Editing an antibody Fv against a Bowmanella RidA family protein

The target is a RidA family protein from Bowmanella: MKKTAPLKTALTGLLLTCLATTLQAAELKRTFTQPYQQDIGYAQVVRDGNMLYLSGVGSGGKTVEEQMLNAYKVIGMVLNEQGAGLSDILQERISTTDMDALKAAIPARKALFGEGQYPASSWYQIDRLFMPDMMIEIEVIARVPEAK

The starting Fv is: VH: EVQLQESGPSLVKPSQTLSLTCSVTGDYFFFDTWSWIRKFPGNKLEYMGYINFLDIAKYHPSLKSRISITRDTSKNQYYLQLNSVTTEDTATYYCASELVMVWGAGTTVTVSS VL: DIVLTQSPATLSVTPGDSVSLSCRASQSVDHNLHWYQQKSHESPRLLIKYTSTLSSGIPSRFSGSGSGTDFTLSINSVETEDFGMYFCQQFIESPYTFGGGTKLEIK

Folding the sequences together gives this model.
């Protein structure tokens, strides 16, 4: 049996390839979907990377349920323009002048989402909203879905 | 599903007031901006102005002295008045919803003696 | 006022060609630039909103790109139904303005 094991001191030249990733600070993108938003001084959406921060949405209707459904239609349109949908809502806040009416609208609200695909949600009763006829306003934070 | 339809005279004499109506049907969204746009002969488009859900109207600076945009929410109607018209006001007039970005079919108005 | 300059004024092509239409703004409009198509005897139809978002029902052969002051509408493999006028519109500040249009016509 021949055994030769030379002790090898390898000075491995570590080639440090610095992966120069161009870290670009996320540019905020502000979307104004209506002229009046600039007149009042707010954006409908502020986008920070894949995060979407929506201003509160209210809409017309004779009942809290009607206003709620119409507000979600507008939210859906705004989200779709950004590449997202209602299923991409992470968090919402719902302000209403009539909590009992909002509770009665739960089945209609649930139907807008896939089963188990509900956002984080907080509901508040308040004295009044911006317009005298407003009974509900929905504020949304959403995320643009990642490609699979 | 939102539909807009312009109506009014097709012929107006110089110095008269042009009055047009926009009727909106289908889905209704309370928080919208409703605008008037015209297309001149030669395909130039001009955004004339708008009215929003707060009844705040804004007008193109060149029209501001003679234009009025108003609405009647009980009828879902929006109105254009253009005073002291000249032959240069001959155009196709459109109303539009800015929320859903849909235009009406348009109505052609000729200003001629 | 923000001036939108479209070029070319007329673009003559054969069906199947791919084309690009230019819209240049006199100052930045960020991404608030929309594209409309108008065929003879029809109202304008929204093609592209916010620079690059296809409007509902618009064929995928249409696409938009650009930012700030320089914008492009692209039509990949022009079809006979695509002939007509194309307008860009800025919606960032009043008075809102349109470009002068590009006429897409059959060669």
């Amino acid at each position: 049996m021949k055994k030769t094991a030379p002790l090898k001191t390898a000075l491995t030249g570590l080639l440090l390839t610095c992966l120069a990733t161009t870290l670009q600070a996320a540019e905020l993108k502000r979307t104004f979907t209506q002229p009046y938003q600039q007149d009042i001084g707010y954006a409908q959406v502020v986008r920070d990377g894949n995060m979407l921060y929506l201003s509160g949405v209210g809409s017309g209707g004779k009942t809290v349920e009607e206003q709620m459904l119409n507000a979600y239609k507008v939210i859906g349109m705004v989200l779709n323009e950004q590449g997202a949908g209602l299923s991409d809502i992470l968090q919402e806040r719902i302000s209403t002048t009539d909590m009992d009416a909002l509770k009665a609208a739960i089945p209609a609200r649930k139907a807008l989402f896939g089963e188990g695909q509900y956002p984080a949600s907080s509901w508040y009763q308040i004295d009044r909203l911006f317009m005298p006829d407003m009974m509900i306003e929905i504020e949304v934070i959403a995320r643009v879905p990642e490609a699979k | 599903e939102v539909q807009l339809q312009e109506s009014g005279p097709s012929l107006v004499k110089p110095s008269q007031t042009l009055s047009l109506t926009c009727s909106v049907t289908g889905d209704y969204f309370f928080f919208d901006t409703w605008s008037w746009i015209r297309k001149f002969p030669g395909n130039k488009l001009e955004y004339m102005g708008y009215i929003n859900f707060l009844d705040i109207a804004k007008y193109h600076p060149s029209l501001k002295s003679r234009i009025s945009i108003t609405r009647d929410t009980s009828k879902n109607q929006y109105y254009l008045q253009l005073n002291s018209v000249t032959t240069e006001d001959t155009a196709t007039y459109y109303c539009a919803s800015e929320l859903v970005m849909v235009w009406g079919a348009g109505t052609t108005v000729t200003v001629s003696s | 006022d923000i001036v939108l300059t479209q070029s070319p004024a007329t673009l003559s092509v054969t069906p199947g060609d791919s084309v690009s239409l230019s819209c240049r703004a006199s100052q930045s409009v960020d991404h608030n630039l929309h594209w409309y198509q108008q065929k003879s005897h029809e109202s304008p139809r929204l093609l592209i909103k916010y620079t690059s978002t296809l409007s509902s029902g618009i064929p995928s052969r249409f696409s938009g790109s650009g930012s700030g002051t320089d914008f492009t509408l692209s039509i990949n493999s022009v079809e006979t139904e695509d002939f007509g006028m194309y307008f860009c519109q800025q919606f960032i500040e009043s008075p809102y303005t349109f470009g002068g249009g590009t006429k897409l016509e059959i060669k």

All structures and outcomes here are computed predictions, and none has been confirmed by experiment.

The first mutant is heavy-chain Y50R in CDR-H2, numbering sequentially along each chain. The tyrosine rests on target Pro35 and hydrogen-bonds to target Asp39. The predicted hold on the target is looser than that of the starting design, which remains the template, the best design so far. The arginine cannot be placed reliably, but a possible charge pair with Asp39 seems a poor trade for a ring against the proline.

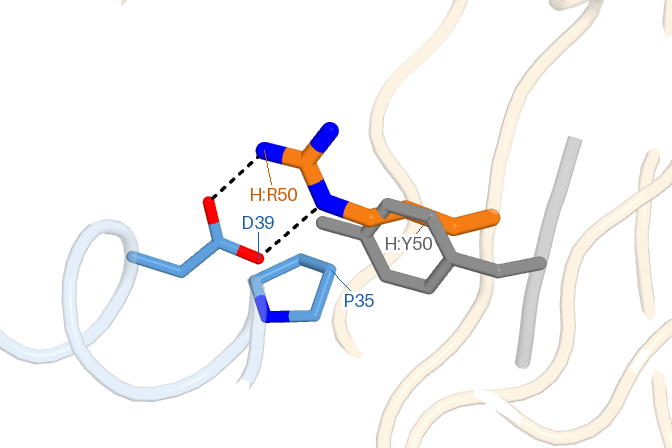
Heavy-chain Y50R beside target Pro35 and Asp39, with the old side chain gray, the new one orange and target residues blue. Throughout, dashed lines are the polar contacts of just the one model drawn; the description keeps to bonds found in a majority of the models.

Heavy-chain F30K replaces a CDR-H1 phenylalanine lying against target Ser59, Gly60 and Met131. Compared with the template, it produces tighter predicted binding and is carried forward. The lysine still touches Gly60 and forms a salt bridge with target Asp133, which probably repays the lost hydrophobic contact.

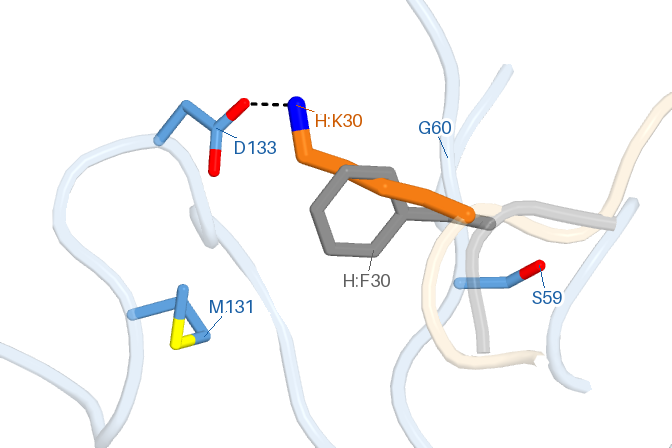
Heavy-chain F30K with target Ser59, Gly60, Met131 and Asp133.

Heavy-chain Y50W+N52D changes the CDR-H2 tyrosine on target Pro35 and Asp39, and the asparagine on target Tyr36. The pair is predicted to make a far tighter binder and joins the template. The tryptophan stays on Pro35 without the hydrogen bond, while the aspartate stays on Tyr36 despite the like charge of Asp39 nearby. The backbone of heavy-chain Phe29 also gains hydrogen bonds to target Ser59 and Gly60. A broader ring on the proline may help, but neither edit is tested alone.

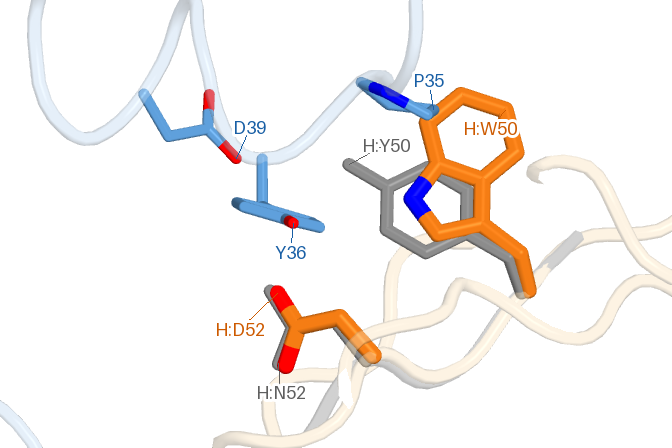
Heavy-chain Y50W+N52D with target Pro35, Tyr36 and Asp39.

Heavy-chain K58D+V100W alters a CDR-H2 lysine salt-bridged to target Asp39 and a CDR-H3 valine touching target Met77. Computed affinity falls steeply. The tryptophan still reaches Met77, but the aspartate finds no lasting partner, and heavy-chain Phe29 loses its backbone bonds. Reversing the charge beside Asp39 is a plausible cause, though the added bulk may contribute.

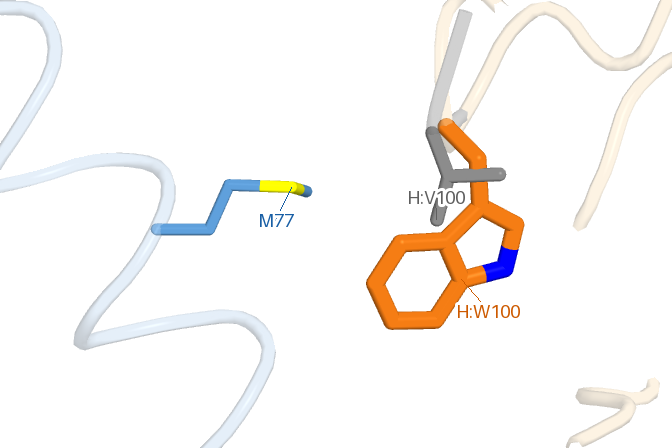
Heavy-chain V100W with target Met77.

Heavy-chain L99N replaces a CDR-H3 leucine that, in this template, sits against target Gln34 and Val74. The mutant underperforms the template by a wide margin in the prediction. The asparagine hydrogen-bonds to Gln34 but leaves Val74, and the CDR-H1 contacts rearrange. A polar amide apparently cannot substitute for nonpolar packing here.

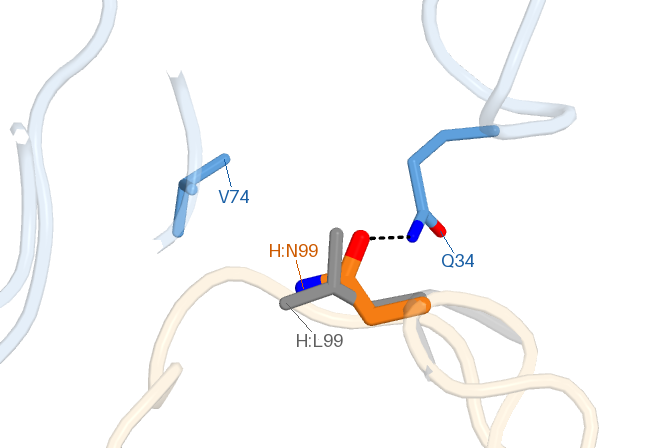
Heavy-chain L99N with target Gln34 and Val74.

Heavy-chain F31Y adds a hydroxyl to a CDR-H1 ring nestled against target Gly58, Ser59, Met131 and Met134. The modelled hold is about the same, so the template keeps phenylalanine. The tyrosine preserves the packing and adds a hydrogen bond to target Asp133, which may only just offset the cost of taking these polar groups out of water.

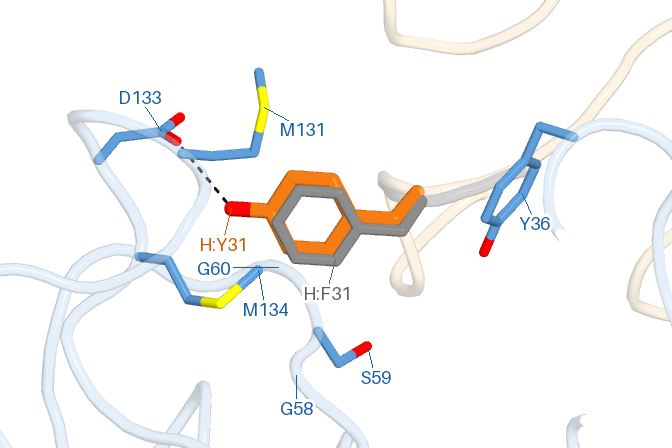
Heavy-chain F31Y with target Gly58, Ser59, Met131, Asp133 and Met134.

Heavy-chain F29E+L99I comes with light-chain Y50K in CDR-L2. The phenylalanine lies along target Asn70, Lys73 and Val74, the leucine meets target Gln34 and Val74, and the tyrosine covers target Thr31 and Glu81. Together the edits produce much looser predicted binding. The glutamate bonds to target Ser59, but on the helix it keeps only Val74. The isoleucine loses Gln34, and the lysine merely grazes the target, forming no salt bridge with Glu81. The loss of packing at several sites probably adds up.

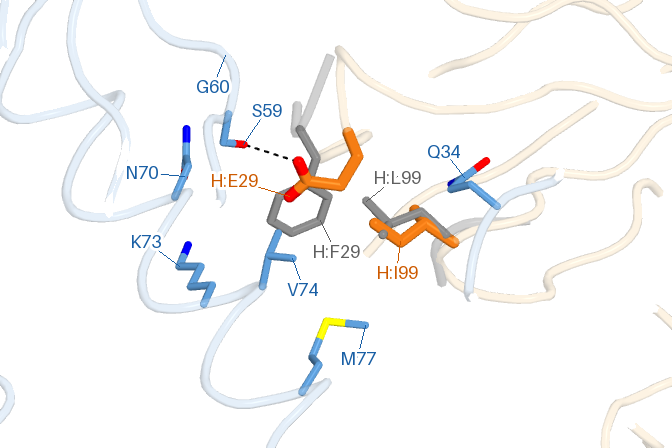
Heavy-chain F29E+L99I with target Gln34, Ser59, Asn70, Lys73 and Val74.

Heavy-chain F29H+D32N is paired with light-chain T53K. Besides the same phenylalanine, this changes a CDR-H1 aspartate that skims target Gln34 and Tyr36, and a CDR-L2 threonine bonded to the backbone of target Glu81. The result is expected to be a far looser binder. Histidine and asparagine make only glancing contact, while the lysine bonds to the backbone of target Asn80. The clearest loss is at position 29, where a smaller, more polar ring may not cover the helix, though the edits cannot be separated.

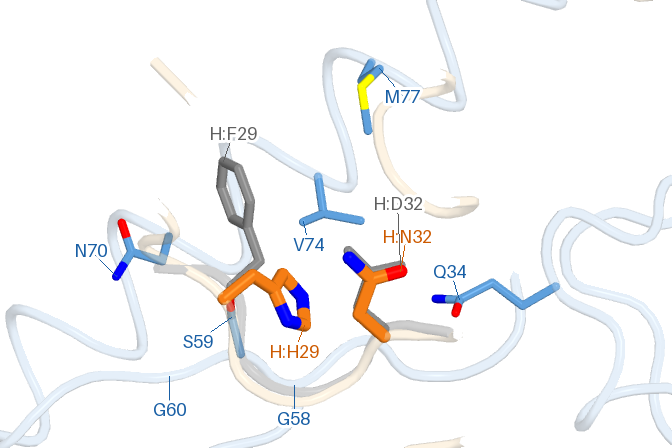
Heavy-chain F29H+D32N with target Gln34, Ser59, Gly60 and Val74.

Heavy-chain F29I+E98S with light-chain Y50W changes the phenylalanine on the helix, a CDR-H3 glutamate that hardly reaches target Thr33, and the tyrosine on target Thr31 and Glu81. Predicted affinity drops sharply. The isoleucine keeps target Lys73 and Val74 but loses Asn70 and the backbone bonds, the serine makes little contact, and the tryptophan adds target Thr33. Heavy-chain Phe31 and Val100 come away from target Met131 and Met77, respectively, so heavy-chain losses seem to outweigh light-chain gains.

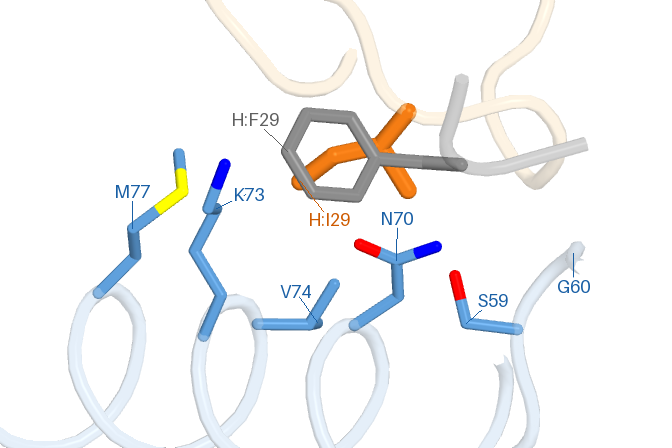
Heavy-chain F29I with target Ser59, Gly60, Asn70, Lys73 and Val74.

Heavy-chain F29L with light-chain Y50T+T53R replaces that phenylalanine again, along with the CDR-L2 tyrosine and threonine that meet target Glu81. In the prediction, this mutant falls far short of the template. The leucine only brushes target Ser59, and the new threonine has no stable contact. The arginine lies against target Glu81 and Gln82 but approaches target Arg47. Lost aromatic packing and charge repulsion could both matter.

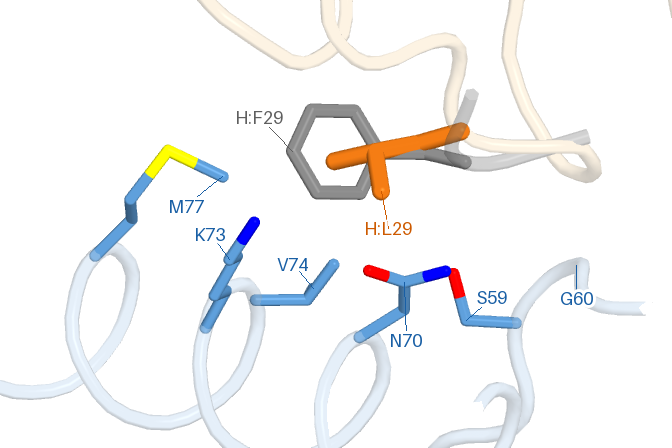
Heavy-chain F29L with target Ser59, Asn70, Lys73 and Val74.

Heavy-chain T33I removes the hydroxyl from a CDR-H1 threonine that touches target Pro35 and hydrogen-bonds to target Gln34 through both backbone and side chain. The computed hold is much looser. No dependable pose emerges, but isoleucine cannot make the side-chain bond and may be too bulky for this spot.

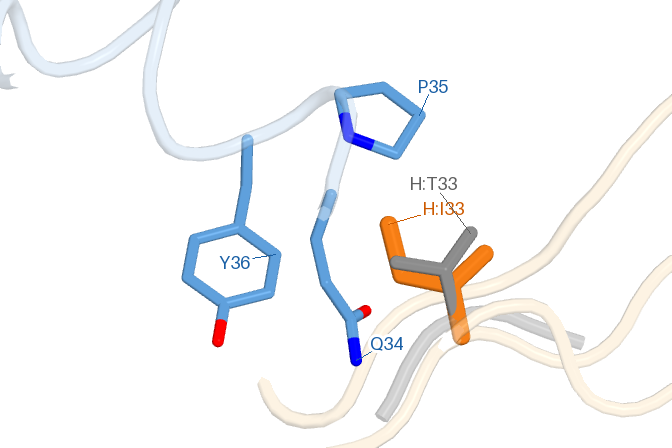
Heavy-chain T33I with target Gln34, Pro35 and Tyr36.

Heavy-chain F29W+F31I+L99V changes the ring on the target helix, the ring against target Met131 and Met134, and the leucine on target Gln34 and Val74. Relative to the template, it gives far looser modelled binding. The tryptophan touches only target Ser59 and Val74, the isoleucine loses the methionines, and the valine loses Val74. The shorter side chains probably lack reach, and the larger ring brings no broader contact.

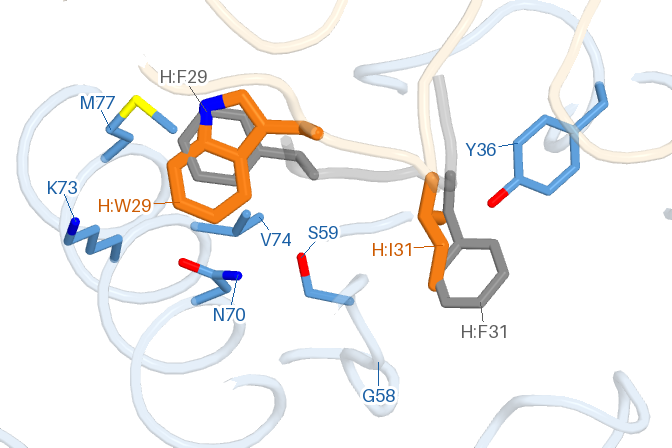
Heavy-chain F29W+F31I with target Gly58, Ser59, Lys73 and Val74.

Heavy-chain F53V with light-chain Y50W alters a CDR-H2 ring set among target Tyr36, Phe130 and Met131, and the tyrosine on target Thr31 and Glu81. The prediction is a much looser binder. The valine loses Phe130, the tryptophan trades Glu81 for target Thr33, and heavy-chain Phe29 loses its backbone bonds. Breaking up the aromatic cluster is a likely cost, but the tryptophan, now seen in two poor mutants, may share the blame.

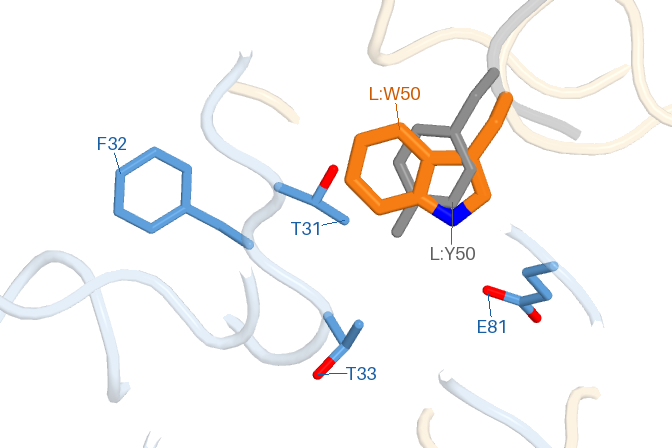
Light-chain Y50W with target Thr31, Phe32, Thr33 and Glu81.

Heavy-chain T33S+L54M+E98G changes the threonine bonded to target Gln34, a CDR-H2 leucine on target Phe130 and Met131, and the scarcely engaged CDR-H3 glutamate. Predicted affinity rises, and all three edits enter the template. The serine keeps the Gln34 bonds and adds target Tyr36, the methionine keeps the leucine's partners, and the glycine makes almost no contact. Heavy-chain Phe29 gives up its backbone bonds and target Asn70 while gaining target Met77, so those bonds appear dispensable. A small hydroxyl at 33 fits the contrast with isoleucine, although shedding a little-used charge or adding a flexible methionine could also help.

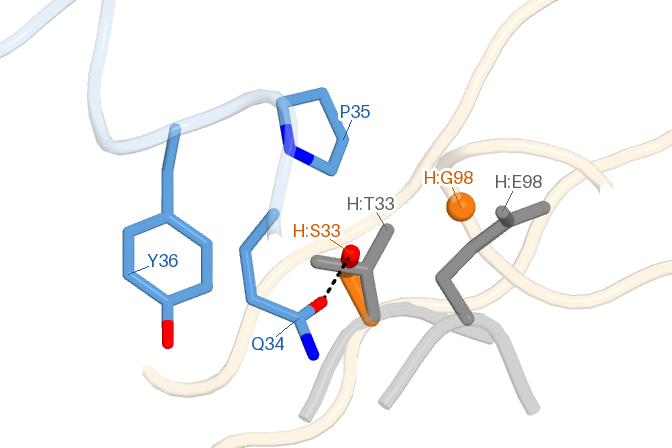
Heavy-chain T33S+E98G with target Gln34, Pro35 and Tyr36.

Heavy-chain L99F comes with light-chain Y50F+F91L. The leucine now lies along target Thr33, Gln34 and Pro35, the tyrosine touches target Thr31 and bonds to the backbone of target Phe32, and the CDR-L3 phenylalanine bonds through its backbone to target Gln38. The mutant is computed to underperform the new template. Both new rings broaden their packing, but light-chain Leu91 hardly engages, and the hydrogen bonds to Phe32 and Gln38 from these positions are gone. The extra packing may not repay them.

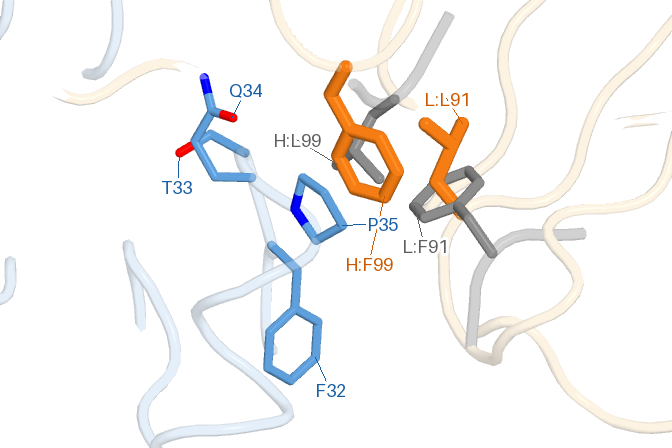
Heavy-chain L99F and light-chain F91L with target Phe32, Thr33, Gln34 and Pro35.

Heavy-chain K30I+F53L replaces the lysine paired with target Asp133 and the ring among target Tyr36, Phe130 and Met131. The predicted hold loosens. The isoleucine meets target Met77 instead, the neighbouring CDR-H1 contacts shift, and the leucine misses Phe130, just as valine does. The lost salt bridge and the lost aromatic contact are both plausible causes.

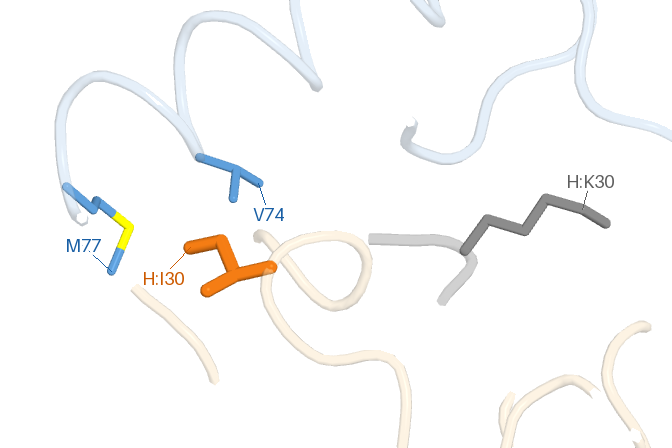
Heavy-chain K30I with target Val74 and Met77, the old binder laid onto the new pose.

Light-chain I92P changes a CDR-L3 isoleucine whose backbone hydrogen-bonds to target Gln38. It produces looser predicted binding than the template. The proline touches target Phe32 and Gln38, but both it and light-chain Phe91 lack the backbone bond to Gln38. Proline has no amide hydrogen and restricts the backbone, which probably disturbs this pairing.

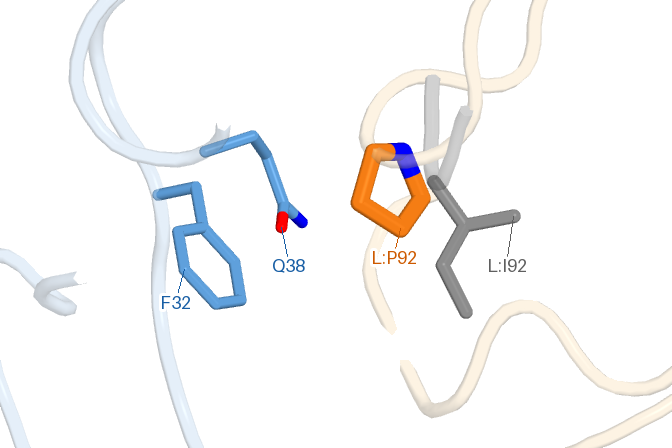
Light-chain I92P with target Phe32 and Gln38.

The best design carries heavy-chain F30K+T33S+Y50W+N52D+L54M+E98G with an unchanged light chain. Its interface is modelled with confidence, and it is predicted to bind far more tightly than the starting Fv.

Its sequence is: VH: EVQLQESGPSLVKPSQTLSLTCSVTGDYFKFDSWSWIRKFPGNKLEYMGWIDFMDIAKYHPSLKSRISITRDTSKNQYYLQLNSVTTEDTATYYCASGLVMVWGAGTTVTVSS VL: DIVLTQSPATLSVTPGDSVSLSCRASQSVDHNLHWYQQKSHESPRLLIKYTSTLSSGIPSRFSGSGSGTDFTLSINSVETEDFGMYFCQQFIESPYTFGGGTKLEIK

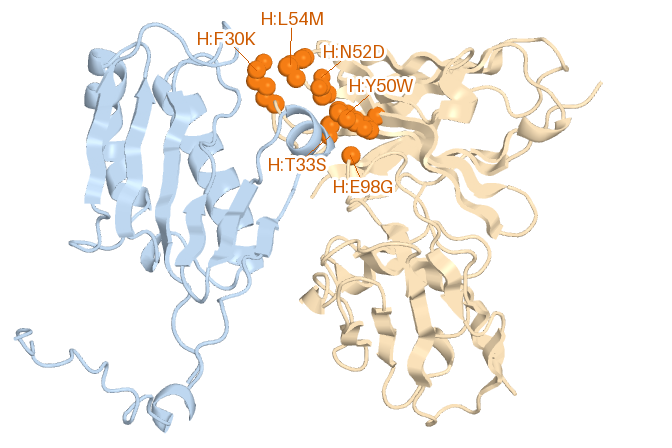
The whole final complex, with the target pale blue, the binder pale orange and side chains that differ from the start as orange spheres.

The predictions favor a binder that grips the target from Gln34 to Asp39, using a small hydroxyl residue at heavy-chain 33, tryptophan at 50 together with aspartate at 52, and leucine at 99. They favor lysine at heavy-chain 30, facing target Asp133, and probably at 58, facing target Asp39. Heavy-chain 31 accepts phenylalanine or tyrosine, while methionine at 54 and glycine at 98 are supported only alongside serine at 33.

On the evidence of combined edits, the predictions also favor phenylalanine at heavy-chain 29 against the target's Val74 helix, phenylalanine at heavy-chain 53 against target Phe130, and tyrosine at light-chain 50. The backbone of light-chain 91 and 92 is best left free to bond with target Gln38. The clearest things to avoid are arginine at heavy-chain 50, isoleucine at heavy-chain 33, asparagine at heavy-chain 99 and proline at light-chain 92. An added hydrogen bond or a larger ring does not by itself ensure tighter predicted binding, especially when existing contacts are given up for it.